# Reading an acylphosphatase surface through minibinder edits

A phenylalanine, presenting its aromatic ring from a helix, is the most distinctive residue at this site on an acylphosphatase from the PVC group of bacteria. Around it lie a glycine-rich loop, a leucine, two tyrosines and three arginines. Our binder is a helical minibinder of 94 residues. Every structure and binding effect described here is computed, not measured.

Target sequence: MTVRYEGRVQGVGFRFTCVKLAQGFEVTGWVKNEFDGSVTLVAEGEEDQLTGLLQAIRNSLLDRYITNELIRRSSATDEFETFGVRY

Starting binder: SVASEDELQDLIDVIREASRYVREGDRKPALGIIEIAIAIAESIGLDDVKAKLQELREEVRRLDGAELRRSAERLNSALAEIIDELREIMRRQQ

The two are predicted to dock like this:
């Protein structure tokens, strides 16, 4: 799963909050600031864990900063072991 | 043991966001973003910075929105001092 978050999403603890929220789910992947001001989240896991993570983000303080959420599903690659910040 | 430049900059940015809510008298979002700053400071092992942020959180908790707005300059000066400490830590790691 790849998600693009648009809005005032950088400089508000977005990536850190995503990492903390991901600890409550069986997911792996990363979250990164993009040069265009967006945040990209890549997550792999069971569908209910992925849906749970997306809902947790929407229910957090981050919701006030997000103007657009673009979700793309894809096959799991199993290439990640944890969920963390990518720079 | 040593915080990265990226982690220190993340914390600075979050503290600046807290300052915006304090200036506007927005108590609830100010507390929420200060909690994020405390958690970052804890995760990177900056105990002195964490303690200062915790003290400011307690001050904000004791204020209503009108009191917060009246105290905003003092509170934001304290937040700016924390930012200065973080910038000094960044300089020493160069």
């Amino acid at each position: 799963m790849t998600v693009r978050y648009e809005g005032r999403v950088q400089g508000v603890g977005f990536r850190f909050t995503c990492v903390k929220l991901a600890q409550g789910f069986e997911v792996t992947g990363w979250v990164k600031n993009e040069f265009d001001g967006s945040v990209t989240l890549v997550a792999e896991g069971e569908e209910d864990q992925l849906t749970g993570l997306l809902q947790a983000i929407r229910n957090s303080l981050l919701d006030r900063y997000i103007t657009n959420e673009l979700i793309r599903r894809s096959s799991a690659t199993d290439e990640f072991e944890t969920f963390g910040v990518r720079y | 043991s040593v915080a990265s430049e990226d982690e220190l900059q993340d914390l600075i940015d979050v503290i600046r966001e807290a300052s915006r809510y304090v200036r506007e008298g927005d108590r609830k979002p100010a507390l929420g973003i200060i909690e994020i700053a405390i958690a970052i400071a804890e995760s990177i092992g900056l105990d002195d910075v964490k303690a200062k942020l915790q003290e400011l959180r307690e001050e904000v908790r004791r204020l209503d929105g009108a009191e917060l707005r009246r105290s905003a300059e003092r509170l934001n000066s304290a937040l700016a001092e924390i930012i200065d400490e973080l910038r000094e830590i960044m300089r020493r790691q160069q």

At the outset, the binder's first helix meets the target's R8, G11, V12, R15, R64, Y65 and Y87, while its second meets the target's V12, F16, L61 and R64. Edits always refer to the binder. Each variant is built from, and compared with, the parent sequence, meaning the best design so far.

## 1. V14W and G32I

Per the model, V14W with G32I probably impairs recognition of the target severely. In the parent sequence, binder V14 rests against the target's V12, and binder G32 grazes the target's L61. The variant has no reliable binding pose. Both edits add bulk, so crowding is a plausible cause, and neither is kept.

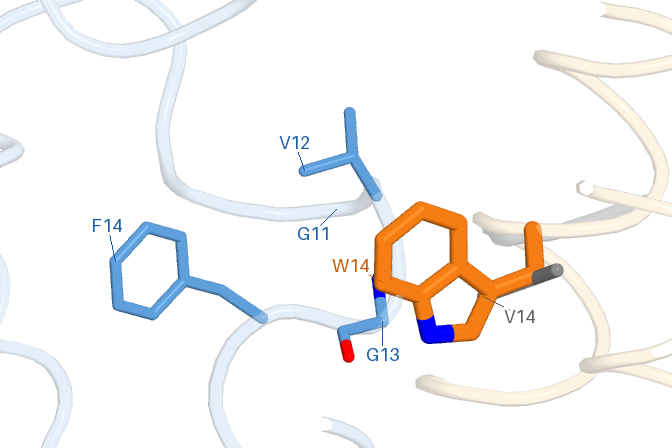
V14W is overlaid on the parent's pose near target G11, V12, G13 and F14, with the old side chain gray, the new one orange and target residues blue. In every panel, a dashed line is a polar contact in that particular model; only those that persist from model to model count as bonds in the text.

## 2. D6N and S43H

Binding-wise, the D6N/S43H variant is predicted to be improved. Binder position 6, in the first helix, still touches the target's Y87 after shedding its negative charge. Position 43, in the second, still touches the target's F16, and a histidine ring may cover more of it than serine can. We cannot divide the credit, and both edits enter the parent sequence.

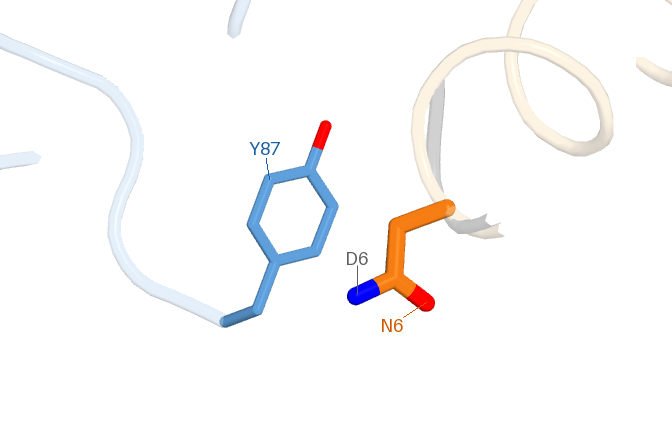
D6N is shown with target Y87.

## 3. E7G and R20Y

E7G with R20Y is predicted to strongly disfavor complex formation. Binder position 7 only brushes the target's Y87, before and after. Tyrosine at 20 removes a positive charge near the target's R8 but finds no lasting partner. Binder D10 gains contact with target F16, while binder Y21 and A39 lose their packing against target Y65 and F16, respectively. Glycine may loosen the first helix. Both edits are dropped.

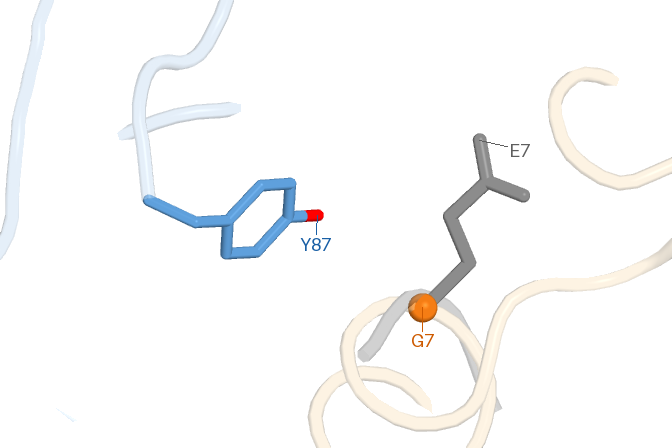
E7G is shown with target Y87.

## 4. I33V and I40R

Per the model, I33V with I40R probably does great harm to recognition of the target. In the parent's second helix, I33 lies against the target's L61 and Y65, and I40 against its F16. Shortening one nonpolar side chain and charging the other may undermine both patches, and no dependable pose emerges. The parent sequence stands.

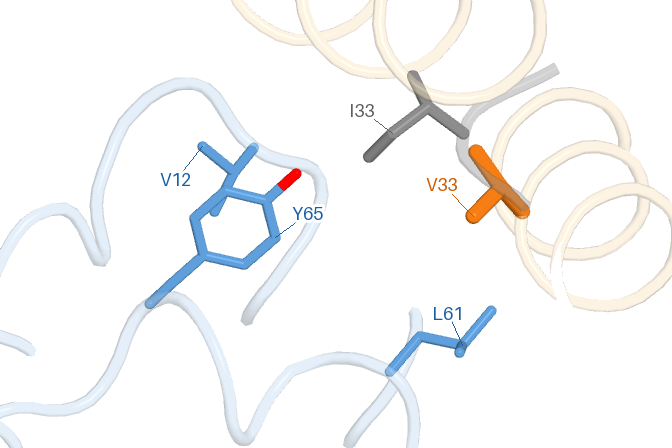
I33V is shown with target V12, L61 and Y65.

## 5. D13V and A39S

Binding-wise, the D13V/A39S variant is predicted to be heavily impaired. Valine at binder position 13 keeps the contact with the target's G11, but serine at 39 leaves the target's F16 and only skims its K20. The pose shifts, and binder E17 loses its packing against target V12 and Y65, along with its hydrogen bond to Y65. Either edit could drive the movement, and neither is retained.

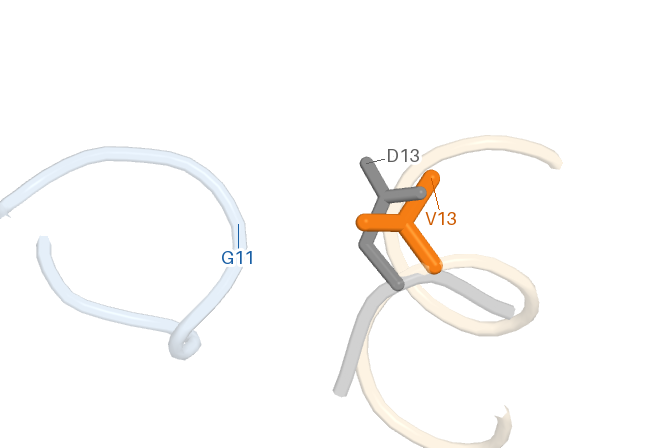
D13V is shown with target G11.

## 6. I36R and A39Q

I36R with A39Q likely disfavors complex formation by a wide margin, according to the prediction. Binder I36 originally makes light contact with the target's V12, G13, T17 and L61, and binder A39 meets its F16. Long polar side chains may fit poorly on this uncharged surface, and the model cannot place the variant with confidence. The pair is discarded.

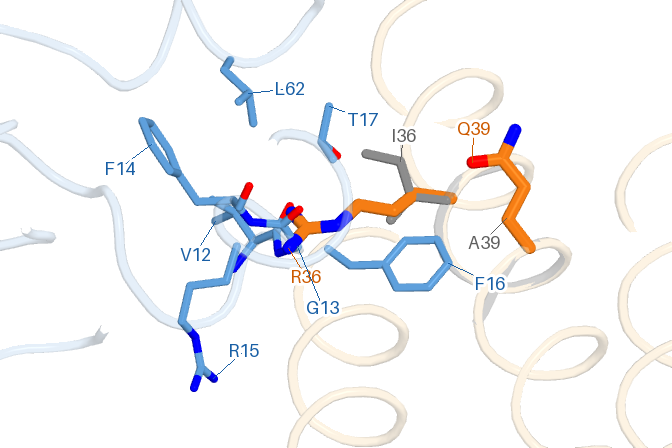
I36R and A39Q are overlaid on the parent's pose near target V12, G13, R15, F16 and T17.

## 7. N6I and H43T

Per the model, N6I with H43T probably impairs recognition of the target greatly. Isoleucine at 6 still meets the target's Y87, but threonine at 43 scarcely reaches the target's F16, consistent with the histidine ring being useful there. Binder D10 also loses a hydrogen bond to target Y87, and binder Y21 and I33 stop packing against target Y65. The parent keeps N6 and H43.

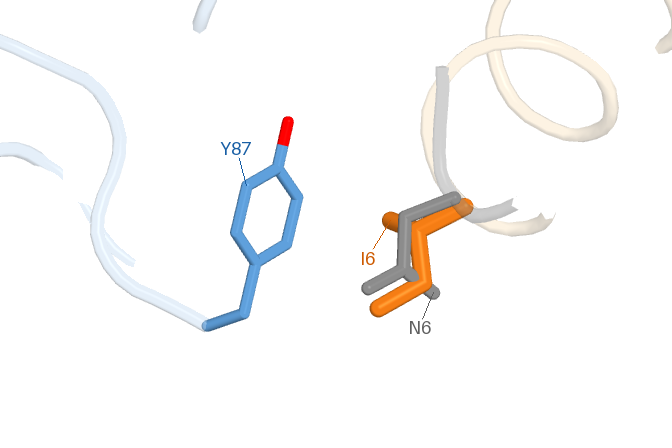
N6I is shown with target Y87.

## 8. I36Y and H43I

Binding-wise, the I36Y/H43I variant is expected to be much impaired. One edit puts a large ring where isoleucine lightly touches the target's V12, G13, T17 and L61; the other removes the ring beside the target's F16. With no trustworthy pose, we can only suspect crowding at 36, poorer packing at 43, or both. Neither edit is adopted.

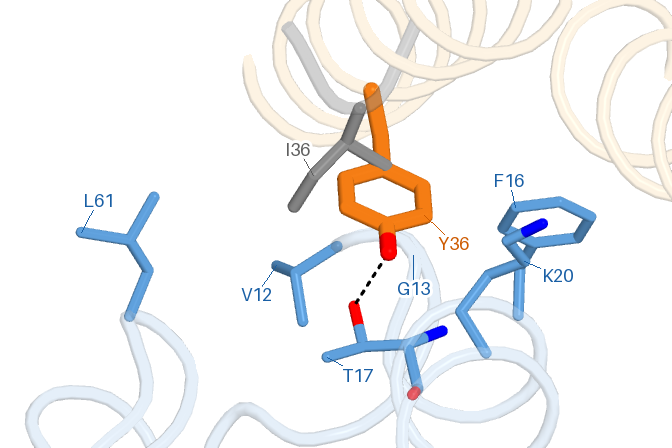
I36Y is shown with target V12, G13, F16, T17 and L61.

## 9. R20N and I33V

R20N with I33V is predicted to disfavor complex formation. Asparagine at 20 no longer places a like charge near the target's R8, but makes no stable contact. Valine at 33 hardly reaches the target's L61 and Y65, suggesting that isoleucine's extra carbon matters. At target F16, binder D10 gains contact and binder A39 loses it. The edits are dropped, though the surviving pose suggests that I40R contributed to the larger loss in variant 4.

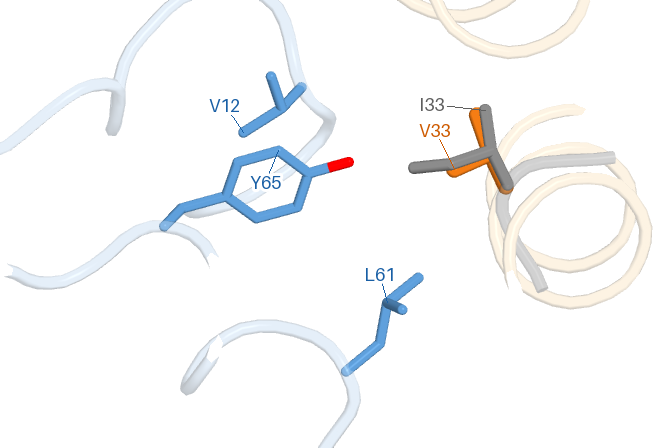
I33V is shown with target V12, L61 and Y65.

## 10. Y21L

Per the model, Y21L probably enhances recognition of the target. Tyrosine in the binder's first helix hydrogen-bonds to the target's R64 and Y65 and packs against Y65, whereas leucine only grazes both. Binder R20 also comes near the like charge of target R64. These contacts do not explain the gain, although leucine generally suits a helix well. Y21L joins the parent sequence.

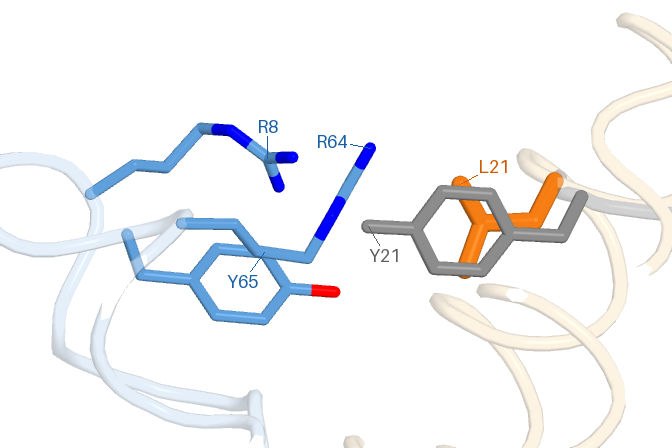
Y21L is shown with target R8, R64 and Y65.

## 11. A39Q

Binding-wise, the A39Q variant is predicted to be essentially unchanged. Glutamine meets the target's F16 just as alanine does, so this binder position apparently has room for a longer polar side chain. That makes I36R the likelier cause of the loss in variant 6, although the parent differed then. A39 stays.

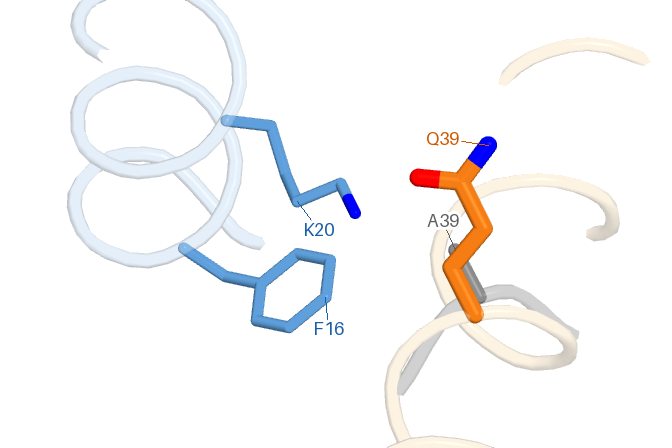
A39Q is shown with target F16 and K20.

## 12. D10Q and I36S

D10Q with I36S is expected to sharply disfavor complex formation. Binder D10 forms a salt bridge with the target's R15, and both hydrogen-bonds to and packs against its Y87. Binder I36 now rests on the target's L61. Glutamine lacks the charge for the bridge and serine offers little nonpolar surface, so either could account for the absence of a reliable pose. Neither is kept.

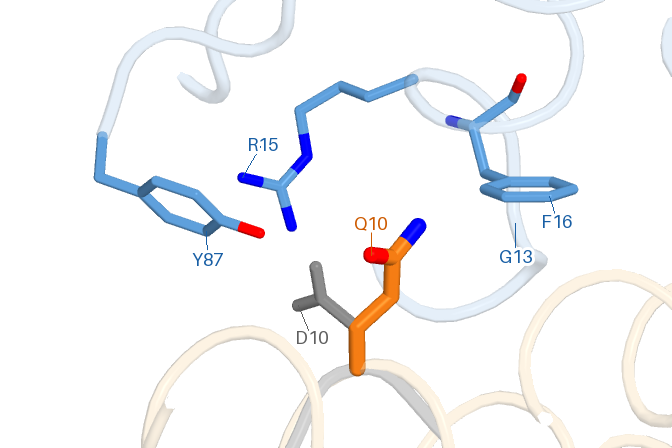
D10Q is overlaid on the parent's pose near target G13, R15, F16 and Y87.

## 13. P29E

Per the model, P29E probably impairs recognition of the target. Both proline and glutamate touch the target's R64, but the new negative charge forms no salt bridge in this variant. Proline's rigid ring may help shape this end of the binder's second helix. The parent keeps P29.

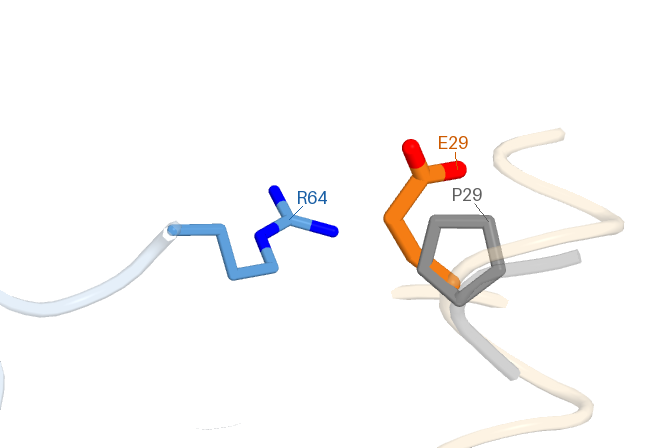
P29E is shown with target R64.

## 14. V14Y and I33V

Binding-wise, the V14Y/I33V variant is predicted to be severely impaired. In the parent, binder V14 contacts the target's V12 and binder I33 its Y65. The variant yields no convincing pose. Since I33V allowed one in variant 9, suspicion falls on the tyrosine: like tryptophan, it may be too large to sit against the target's glycine-rich loop. Both edits are set aside.

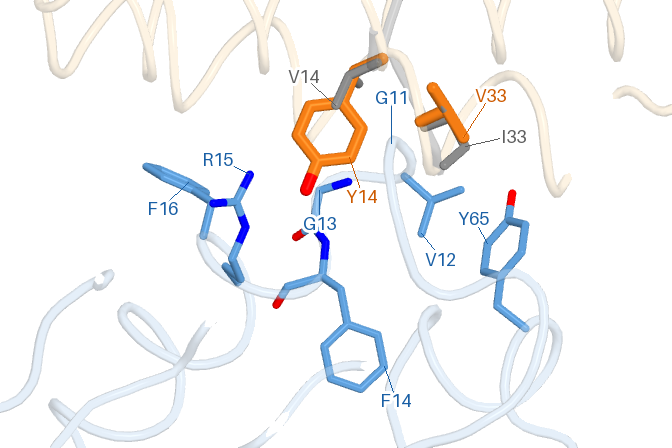
V14Y and I33V are overlaid on the parent's pose near target G11, V12, G13 and Y65.

## 15. N6I and R20D

N6I with R20D likely disfavors complex formation, the model indicates. Aspartate at 20 might seem suited to the target's R8 and R64, yet it engages neither steadily, perhaps being too short. Isoleucine at 6 keeps contact with the target's Y87, but binder D10 again loses its hydrogen bond to that tyrosine. The parent sequence is unchanged.

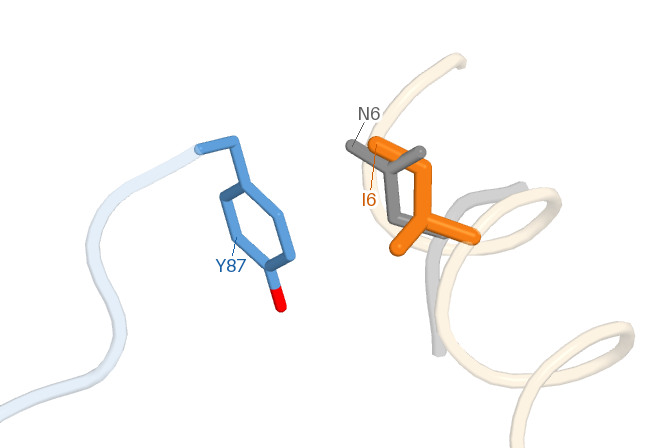
N6I is shown with target Y87.

## 16. V2P and I40M

Per the model, V2P with I40M probably enhances recognition of the target. Binder position 2 has no lasting target contact in either form. Methionine at 40 preserves the packing against the target's F16, and its flexible, sulfur-containing chain may fit the ring better than branched isoleucine. Proline could also help at the start of the first helix, so the credit is unresolved. Both edits are carried forward.

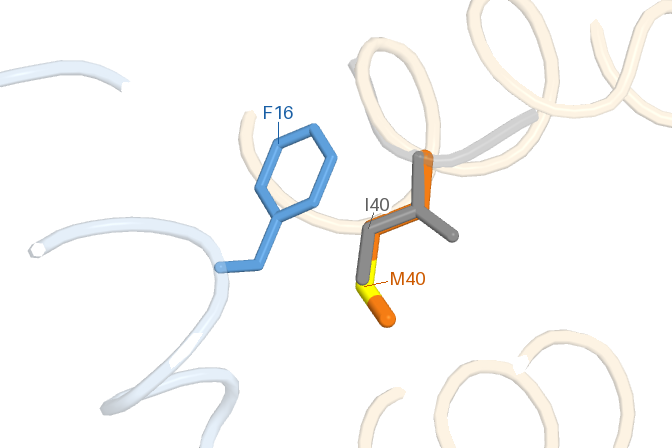
I40M is shown with target F16.

## 17. N6W and D13L

Binding-wise, the N6W/D13L variant is predicted to be impaired. Tryptophan at 6 still contacts the target's Y87, and leucine at 13 its G11, so the added nonpolar surface finds no new partner. Binder D10 loses its hydrogen bond to target Y87, which may contribute to the decline. Neither edit is retained.

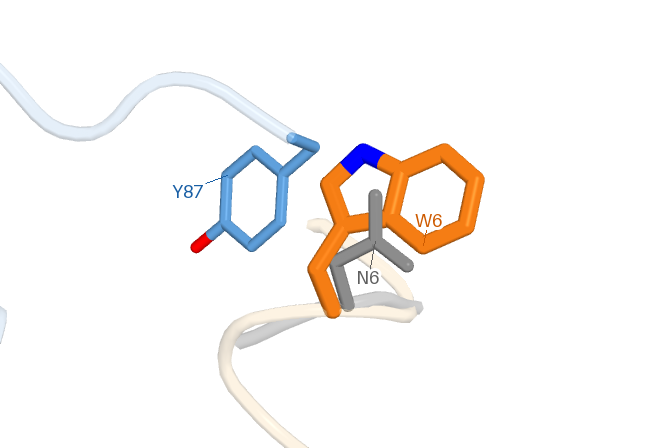
N6W is shown with target Y87.

## 18. P29E and I33Y

P29E with I33Y is computed to strongly disfavor complex formation. Binder E29 and D26 both gain salt bridges to the target's R64. Tyrosine at 33 keeps contact with target Y65, adds L61 and V12, and hydrogen-bonds to the V12 backbone. Against this, binder V14 loses its packing on target V12, perhaps displaced by the new ring. More contacts need not mean a better design, and the pair is dropped.

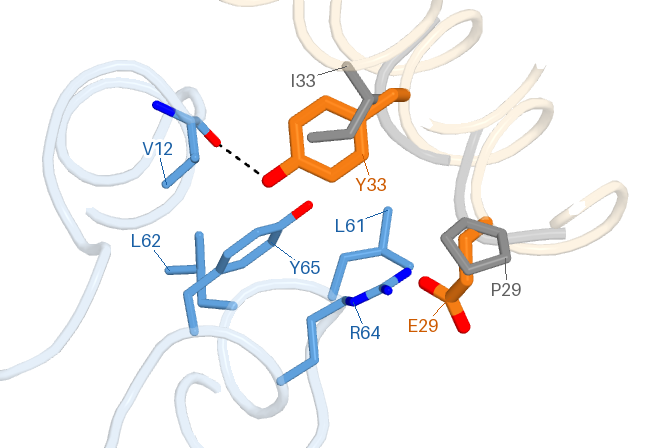
I33Y and P29E are shown with target V12, L61, R64 and Y65.

## 19. N6M and E7L

Per the model, N6M with E7L probably impairs recognition of the target. Methionine at 6 maintains contact with the target's Y87. Leucine at 7 brushes that residue, as glutamate does, and also the target's F16. The contacts offer no clear explanation for the decline, and the parent sequence stands.

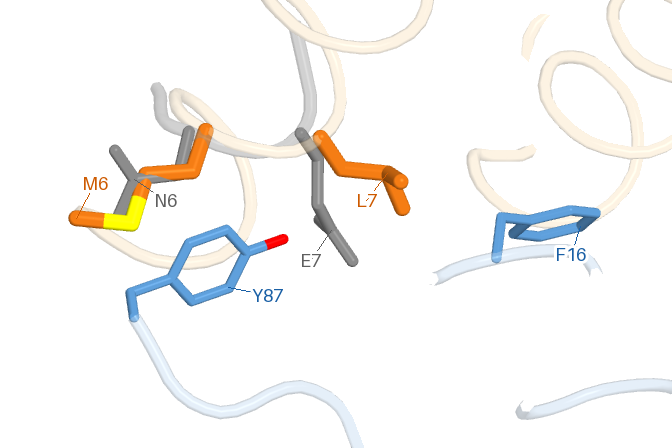
N6M and E7L are shown with target F16 and Y87.

## The resulting design

Variant 16 is the best overall, carrying V2P, D6N, Y21L, I40M and S43H. It is predicted to bind far better than the starting design, with a confidently modelled interface.

Final binder: SPASENELQDLIDVIREASRLVREGDRKPALGIIEIAIAMAEHIGLDDVKAKLQELREEVRRLDGAELRRSAERLNSALAEIIDELREIMRRQQ

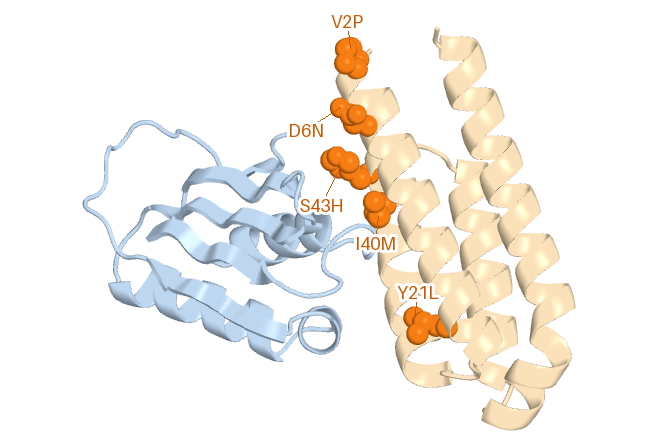
The final complex shows the target in pale blue, the binder in pale orange and side chains that differ from the start as orange spheres.

## What this target wants

The predictions favor surrounding the target's F16 with binder M40, H43 and A39, where glutamine is also tolerated. They favor moderately sized aliphatic side chains on the neighboring nonpolar surface: binder V14 against target V12, I33 against Y65, and I36 against L61.

Acidic side chains supply the salt bridges, with binder D10 pairing with target R15 and binder E17 with target R8. These two also hydrogen-bond to the target's Y87 and Y65, respectively. Around them, the predictions favor binder N6 beside target Y87, D13 beside target G11, P29 beside target R64, and leucine over tyrosine at 21.

The changes to avoid, as modelled, are aromatic bulk at binder positions 14, 33 and 36, arginine at 36 or 40, shorter side chains at 33 or 36, loss of the charge at 10 or the ring at 43, glutamate at 29, and nonpolar replacements at 6 or 13. No variant replacing binder R20 helps, despite its proximity to target arginines. Most of these lessons come from paired edits, so they remain inferences about individual positions.